# Mutating a minibinder against a Halobacteriales cupin

The target is a cupin domain-containing protein from Halobacteriales.

Target sequence: MEFTDESERSVAGPRVVRTADVPLVDLSERDDVRPTVDIRPVDEMLGLAQLGAKLWHFRPGEEIGFHAHTAEEELYYVLEGEFSLKLGSADDPTYETVGPGTFFAALPREPHGHRCVGDEPGVVLAVGASTGEDDEVFDPHSPN

Starting binder sequence: SDRDRDLEEEFQKLISERVFLEFKIRNIRFEIRQFKKNGKSGSDSEFRKLLEELREVLKQYDEVSEKLEKLRKKMR

This is the structural model for those sequences.
């Protein structure tokens, strides 16, 4: 007797997807949306409910600006390219240049940002824990 | 099949639309937070526009989410 639902999982939509088959969304298509860095919504494709998961595709010079979340915890992994990380407090940030194979994280209220540097495009995986409707992005220079 | 391709195409379109709405919601909430933190640094009409816009985008988000839920059931 088999109690596996492997056939039901294959019918219920994708739980396995190749990167190239995840839509690349050009956020610059709308003037009123930021950031304008391209993304692949892996979380949407796989139907994740409790995790956010996006691949961010950067051209040289593009960035996710310095910001913080009130409740979301984020884990990042650099797949391609070089990134200047801006971390720490707004009054005394630190900068670190990292390459492929680097993890970095931001706990709630920890300011962070990353910019693609050098001549090559970059790719970063961003995973966040869903905190529901209570999470807000804020400017670390105005933390309250 | 052509039907499967049509369903997949619609799925990707809805996913992309919901992503735009997700970031729009984040952006509006960021601006609302800025107004609240600064008290009266913005105009009341700007604040009311932000609240109205958030309500509309949340409605659109819910509509897309409902379509996605129905589509996922068809793809099961």
């Amino acid at each position: 007797m088999e109690f596996t639902d492997e056939s039901e999982r294959s019918v219920a939509g994708p739980r396995v997807v190749r990167t190239a088959d995840v839509p690349l969304v050009d956020l610059s298509e709308r003037d009123d949306v930021r950031p304008t860095v391209d993304i692949r919504p892996v979380d949407e494709m796989l139907g994740l409910a409790q995790l956010g998961a996006k691949l961010w595709h950067f051209r040289p010079g593009e960035e996710i600006g310095f910001h913080a979340h009130t409740a979301e915890e984020e884990l990042y992994y650099v797949l391609e390219g070089e990134f200047s990380l801006k971390l720490g407090s707004a009054d005394d940030p630190t900068y670190e240049t990292v390459g492929p194979g680097t993890f970095f994280a931001a706990l709630p209220r920890e300011p962070h940002g990353h910019r693609c540097v050098g001549d090559e495009p970059g790719v970063v995986l961003a995973v966040g824990a869903s905190t529901g409707e209570d999470d807000e992005v804020f400017d670390p220079h105005s933390p309250n | 099949s052509d039907r499967d391709r049509d369903l997949e195409e619609e799925f990707q379109k809805l996913i992309s639309e919901r992503v735009f709405l997700e970031f729009k919601i984040r952006n509006i909430r960021f601006e609302i937070r800025q107004f609240k933190k600064n008290g009266k640094s913005g105009s009341d009409s700007e604040f009311r526009k932000l609240l109205e816009e958030l309500r509309e985008v949340l409605k659109q988000y819910d509509e897309v989410s409902e379509k996605l839920e129905k589509l996922r059931k068809k793809m099961r």

Every structure and binding effect described here is computed, not measured.

## F20→Y/N27→T

Q: In the binder's first helix, F20 rests against target V25, D26, L27 and R30, while N27 hydrogen-bonds to target R34's backbone. What does F20→Y/N27→T do?

A: Computed binding goes up, and this mutant becomes the baseline. Y20 contacts target L27, R30, D32 and V33, hydrogen-bonding to D32. T27 keeps the backbone bond and meets target V33. Tyrosine's hydroxyl plausibly suits this charged loop, though either mutation could be responsible.

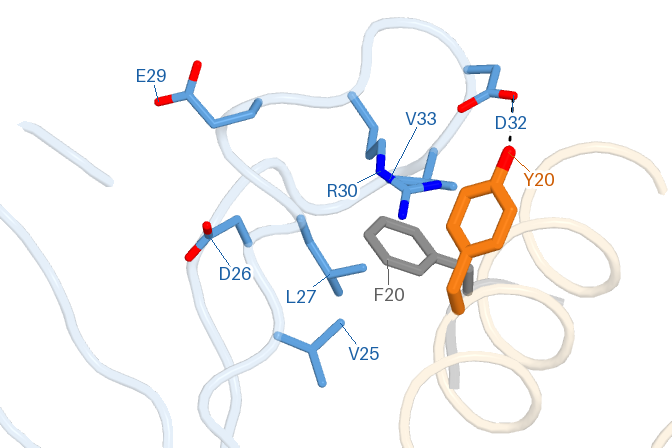
F20→Y beside target L27, R30, D32 and V33, with the old side chain gray, the new one orange and target residues blue. Dashes in these pictures mark polar contacts in a single prediction; some don't hold up in repeat predictions, and the text doesn't count them.

## F11→Y/R76→V

Q: Binder F11 leans on target M45, and the terminal R76 on target V11. How does F11→Y/R76→V fare?

A: It is expected to hurt. Y11 still meets M45, but V76 only grazes V11, and binder I15 loses M45. Looser packing around that methionine may contribute.

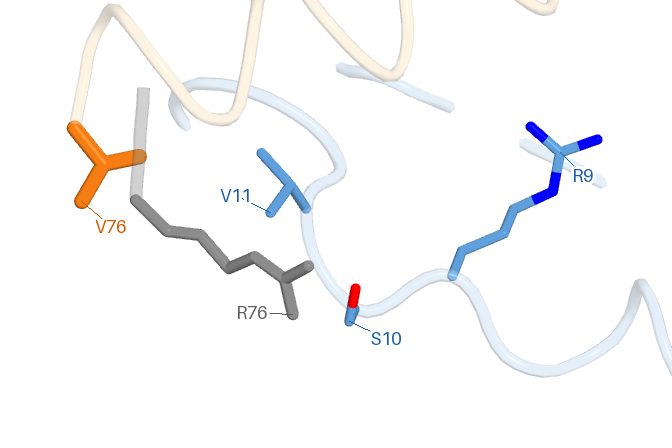
R76→V near target R9, S10 and V11.

## T27→V/R72→M

Q: Binder T27 touches target V33 and bonds to R34's backbone; R72, in the second helix, touches target V11. What follows from T27→V/R72→M?

A: Computed binding drops sharply. V27 retains only V33, and M72 brushes target A12. Farther away, binder Q12 loses its bond to target D21, and I15 leaves target E44 and M45. These scattered losses suggest a shifted helix.

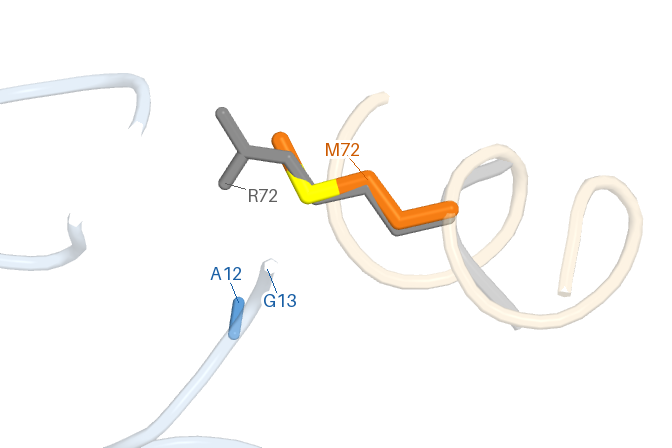
R72→M near target A12 and G13, with the old binder laid onto the new pose.

## F23→W/K37→F

Q: Binder F23 nestles among target L27, P35, I39 and W56, while K37 bonds to target S142's backbone and touches N144. What about F23→W/K37→F?

A: The pair is expected to reduce affinity greatly. W23 has the same neighbors, but binder Y20 loses target L27. F37 lies along target S142, P143 and N144 without the bond. The larger ring at 23 may crowd its hydrophobic site, though neither mutation is isolated.

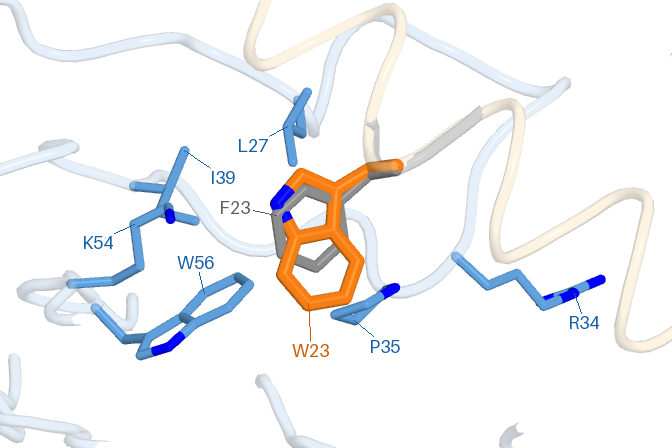
F23→W among target L27, P35, I39 and W56.

## F11→V/R76→Y

Q: With binder F11 on target M45 and R76 on target V11, what does F11→V/R76→Y bring?

A: Computed binding hardly moves. Binder V11 has no lasting contact, while Y76 reaches target G13 and P14, and R72 bonds to M45's backbone. These gains may offset the missing ring.

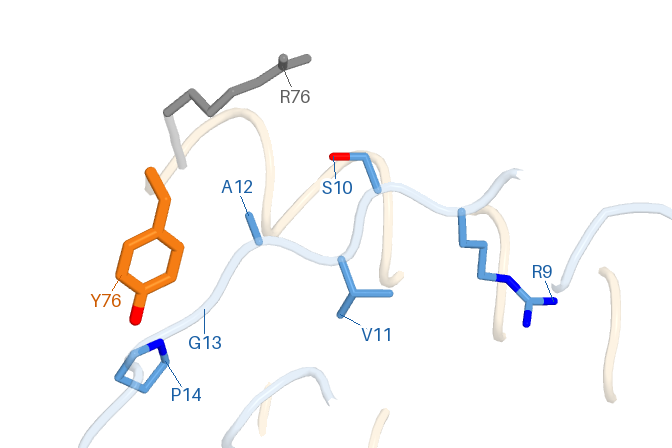
R76→Y alongside target V11, G13 and P14.

## R18→H/K24→W

Q: Binder R18 forms a salt bridge with target E44; K24 forms one with target D32 and touches V33. What is the effect of R18→H/K24→W?

A: Little change in affinity is expected. H18 hydrogen-bonds to E44, W24 lies against target R30 and V33, and binder Y20 loses D32. The new interactions apparently can stand in for the old.

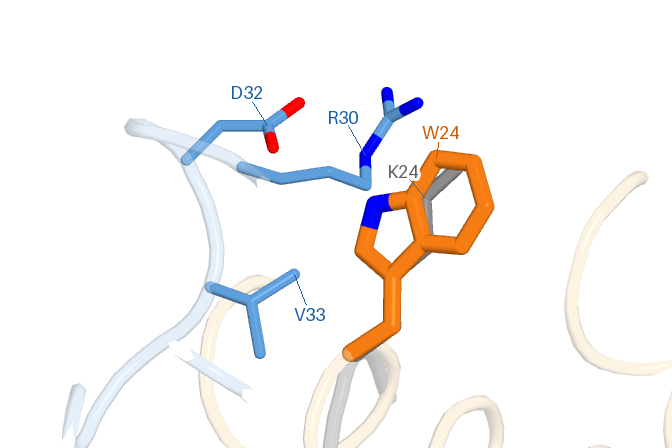
K24→W by target R30, D32 and V33.

## K24→P/E31→Y

Q: Binder K24 engages target D32 and V33, whereas E31, farther along the helix, has no regular partner. What happens with K24→P/E31→Y?

A: This is expected to hurt badly, and no reliable bound arrangement emerges. Proline lacks the backbone NH a helix needs, making it the likelier cause.

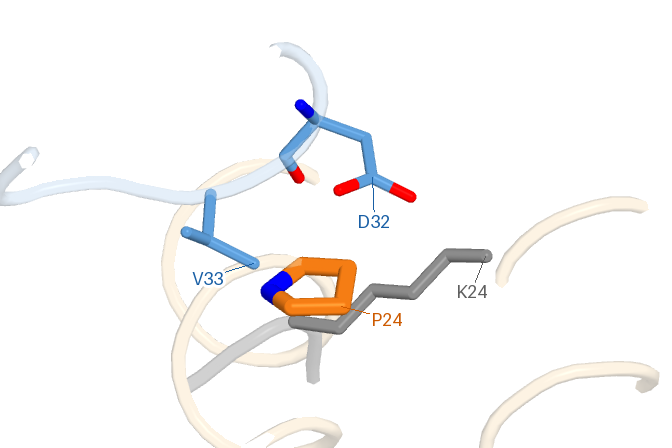
K24→P near target D32 and V33, with the mutant laid onto the baseline's pose.

## E22→L/K37→W

Q: Binder E22 pairs with target K54 but sits near the like-charged E44; K37 contacts target S142 and N144. How does E22→L/K37→W compare?

A: Computed binding stays about level. L22 skims K54, so an attraction and a repulsion vanish together, perhaps cancelling. W37 hydrogen-bonds to S142 and touches target P143, suggesting there is room for a ring here.

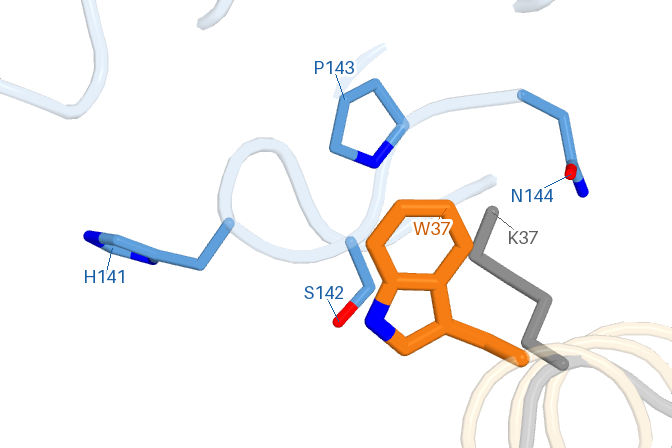
K37→W beside target S142, P143 and N144.

## T27→W/R72→P

Q: Binder T27 meets target V33 and R34's backbone, and R72 meets target V11. What comes of T27→W/R72→P?

A: It is expected neither to help nor to hurt. W27 trades the hydrogen bond for packing on V33 and R34, so that bond seems replaceable. P72 makes no steady contact; near the chain's end, proline probably disturbs little.

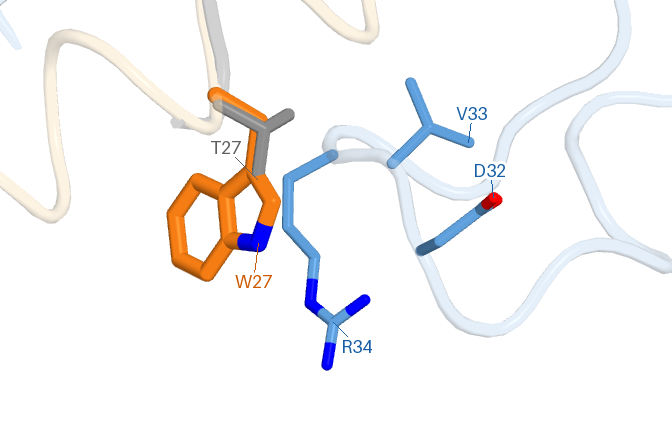
T27→W next to target V33 and R34.

## E22→D/K24→R

Q: Binder E22 bridges to target K54, and K24 to target D32. Does E22→D/K24→R alter the prediction?

A: Computed binding is essentially unchanged. The shorter D22 falls out of contact. R24 preserves the salt bridge and adds a bond to D32's backbone, so arginine appears a workable substitute.

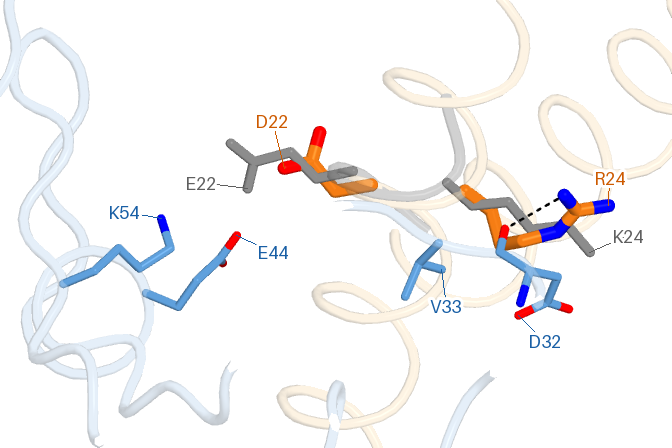
E22→D/K24→R with target D32, V33, E44 and K54.

## V19→W/M75→K

Q: Binder V19 sits against target V25 and P41, while M75, in the tail, has no consistent contact. What does V19→W/M75→K do?

A: A large reduction in affinity is expected, and the binder cannot be placed with confidence. Tryptophan is probably too bulky for valine's space, although the tail mutation cannot be excluded.

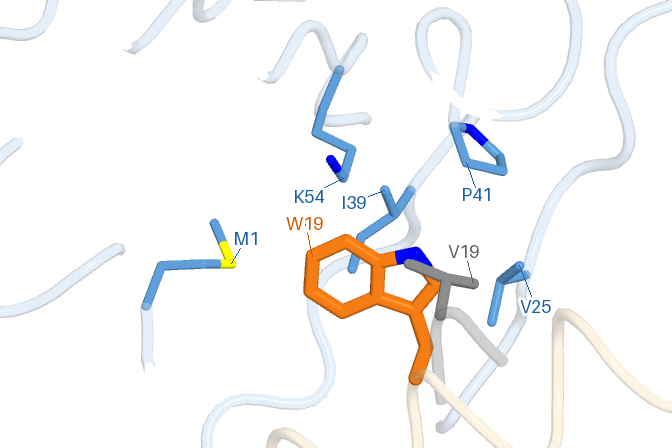
V19→W near target V25, I39, P41 and K54.

## T27→I/R76→Q

Q: Binder T27 contacts target V33 and R34, and R76 contacts target V11. How does T27→I/R76→Q turn out?

A: Computed binding goes far down. I27 touches V33 and R34 without hydrogen-bonding, and Q76 disengages. Binder Q12 and I15 again lose target D21 and M45, respectively. Since W27 also lacks the bond, a better explanation may be that branched, nonpolar valine and isoleucine seat the helix poorly; their partner mutations leave this uncertain.

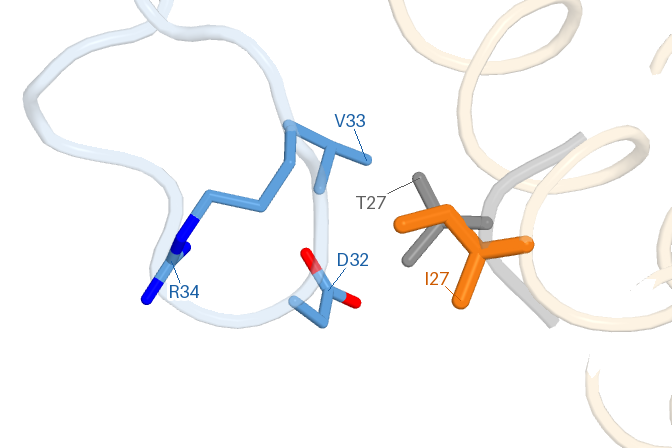
T27→I beside target D32, V33 and R34.

## R18→K/E22→T

Q: Binder R18 pairs with target E44, and E22 lies between target E44 and K54. What results from R18→K/E22→T?

A: Affinity is expected to remain similar. K18 keeps the salt bridge, and binder R72 also pairs with E44. T22 has no stable partner, further suggesting that position 22 contributes little overall.

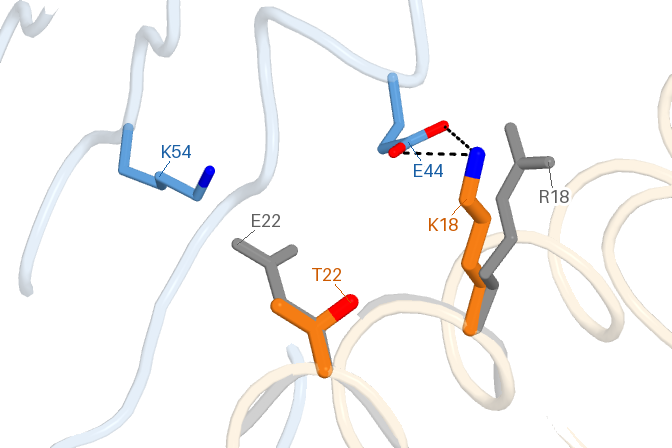
R18→K/E22→T near target E44 and K54.

## F11→E/R26→E

Q: Binder F11 touches target M45, and R26, midway along the same helix, bridges to target E72. What about F11→E/R26→E?

A: Computed binding goes down. E11 loses M45, and E26 exchanges the bridge for contact with target V137. Binder V11 also loses M45 without a net penalty, so added negative charge facing an acidic target is a plausible cause.

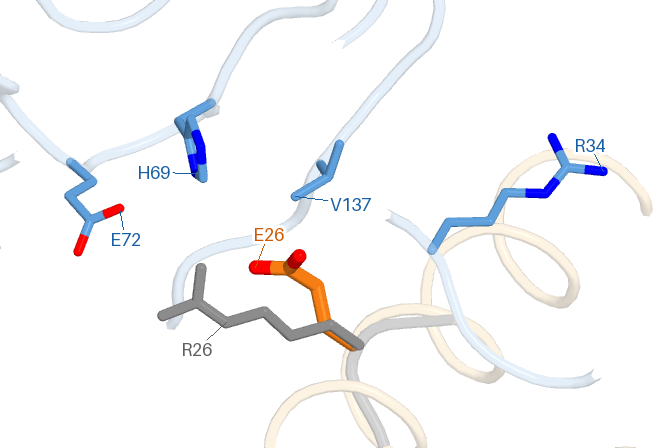
R26→E among target R34, H69, E72 and V137.

## I15→N/K73→M

Q: Binder I15 fits against target P23, E44 and M45; K73, in the second helix, only brushes target V11. What does I15→N/K73→M do?

A: It is expected to hurt severely, leaving no dependable model of the complex. Putting a polar amide against proline and methionine likely removes a hydrophobic anchor, though both mutations could contribute.

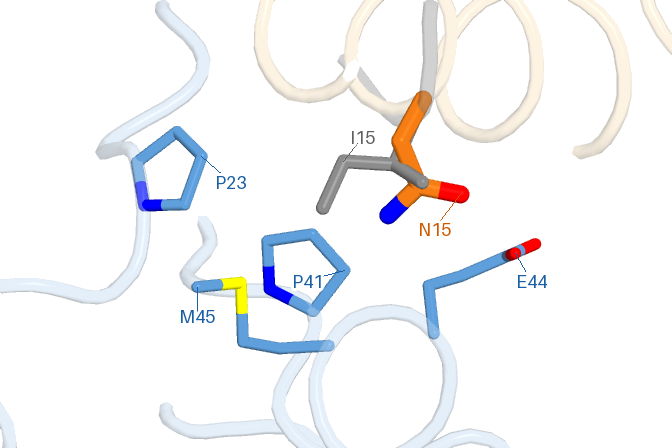
I15→N near target P23, P41, E44 and M45, with the mutant laid onto the baseline's pose.

## E8→M/Q12→K

Q: Early in the first helix, binder E8 grazes target M45, while Q12 touches target P23 and bonds to D21's backbone. How does E8→M/Q12→K fare?

A: The pair is expected to enhance affinity and becomes the baseline. K12 keeps those contacts and adds M45, while M8 lightly touches target P14 and M45. Extra packing and a more positive charge may both suit this acidic surface, but the credit cannot be divided.

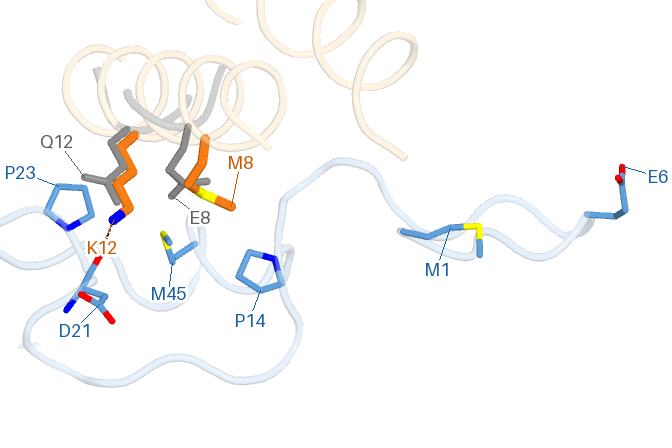
E8→M/Q12→K with target P14, D21, P23 and M45.

## K12→Y/R33→Y

Q: Binder K12 contacts target D21, P23 and M45; R33 bridges to target E136 and rests on F138. What follows from K12→Y/R33→Y?

A: Computed binding falls steeply. Y12 retains P23 and M45, and Y33 retains F138, but the D21 bond and E136 bridge disappear. Packing alone apparently cannot replace these polar links and positive charges.

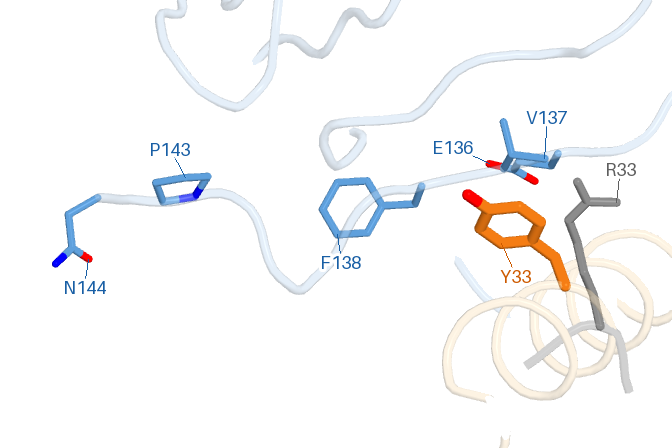
R33→Y near target E136, V137 and F138.

## The final design

The best design carries E8→M/Q12→K/F20→Y/N27→T. It has a confidently modelled interface and is expected to bind far better than the start.

Final binder sequence: SDRDRDLMEEFKKLISERVYLEFKIRTIRFEIRQFKKNGKSGSDSEFRKLLEELREVLKQYDEVSEKLEKLRKKMR

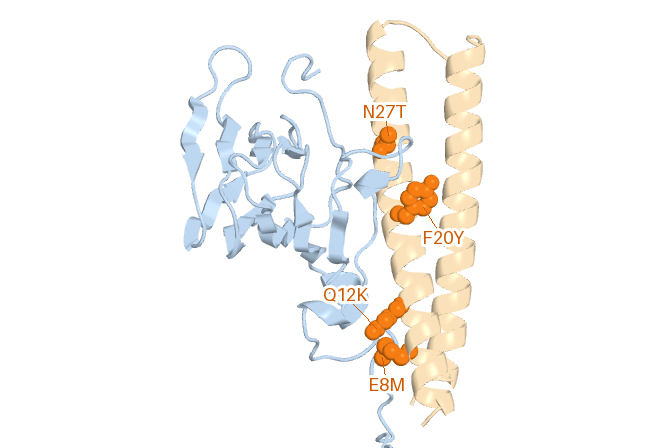
The final complex, with the target pale blue, the binder pale orange and side chains that differ from the start as orange spheres.

## What the target wants

The predictions favor one long helix with closely fitted hydrophobic residues: binder I15 against target P23 and M45, a small V19 against V25 and P41, and F23 among L27, P35, I39 and W56. Binder F30, never mutated, covers target V137 through D139.

Around these, they favor polar partners: binder K12 for target D21's backbone, Y20 for D32, T27 for R34's backbone, and R33 for E136. Methionine at binder position 8 accompanies a predicted gain. Positions 18, 22, 24 and 37 accept some substitutions with little computed effect.

Because the mutations come in pairs, the cautions are inferences. The predictions argue against tryptophan at binder 19 or 23, asparagine at 15, proline in mid-helix, valine or isoleucine at 27, glutamate at 11 and 26, and tyrosine at 12 and 33.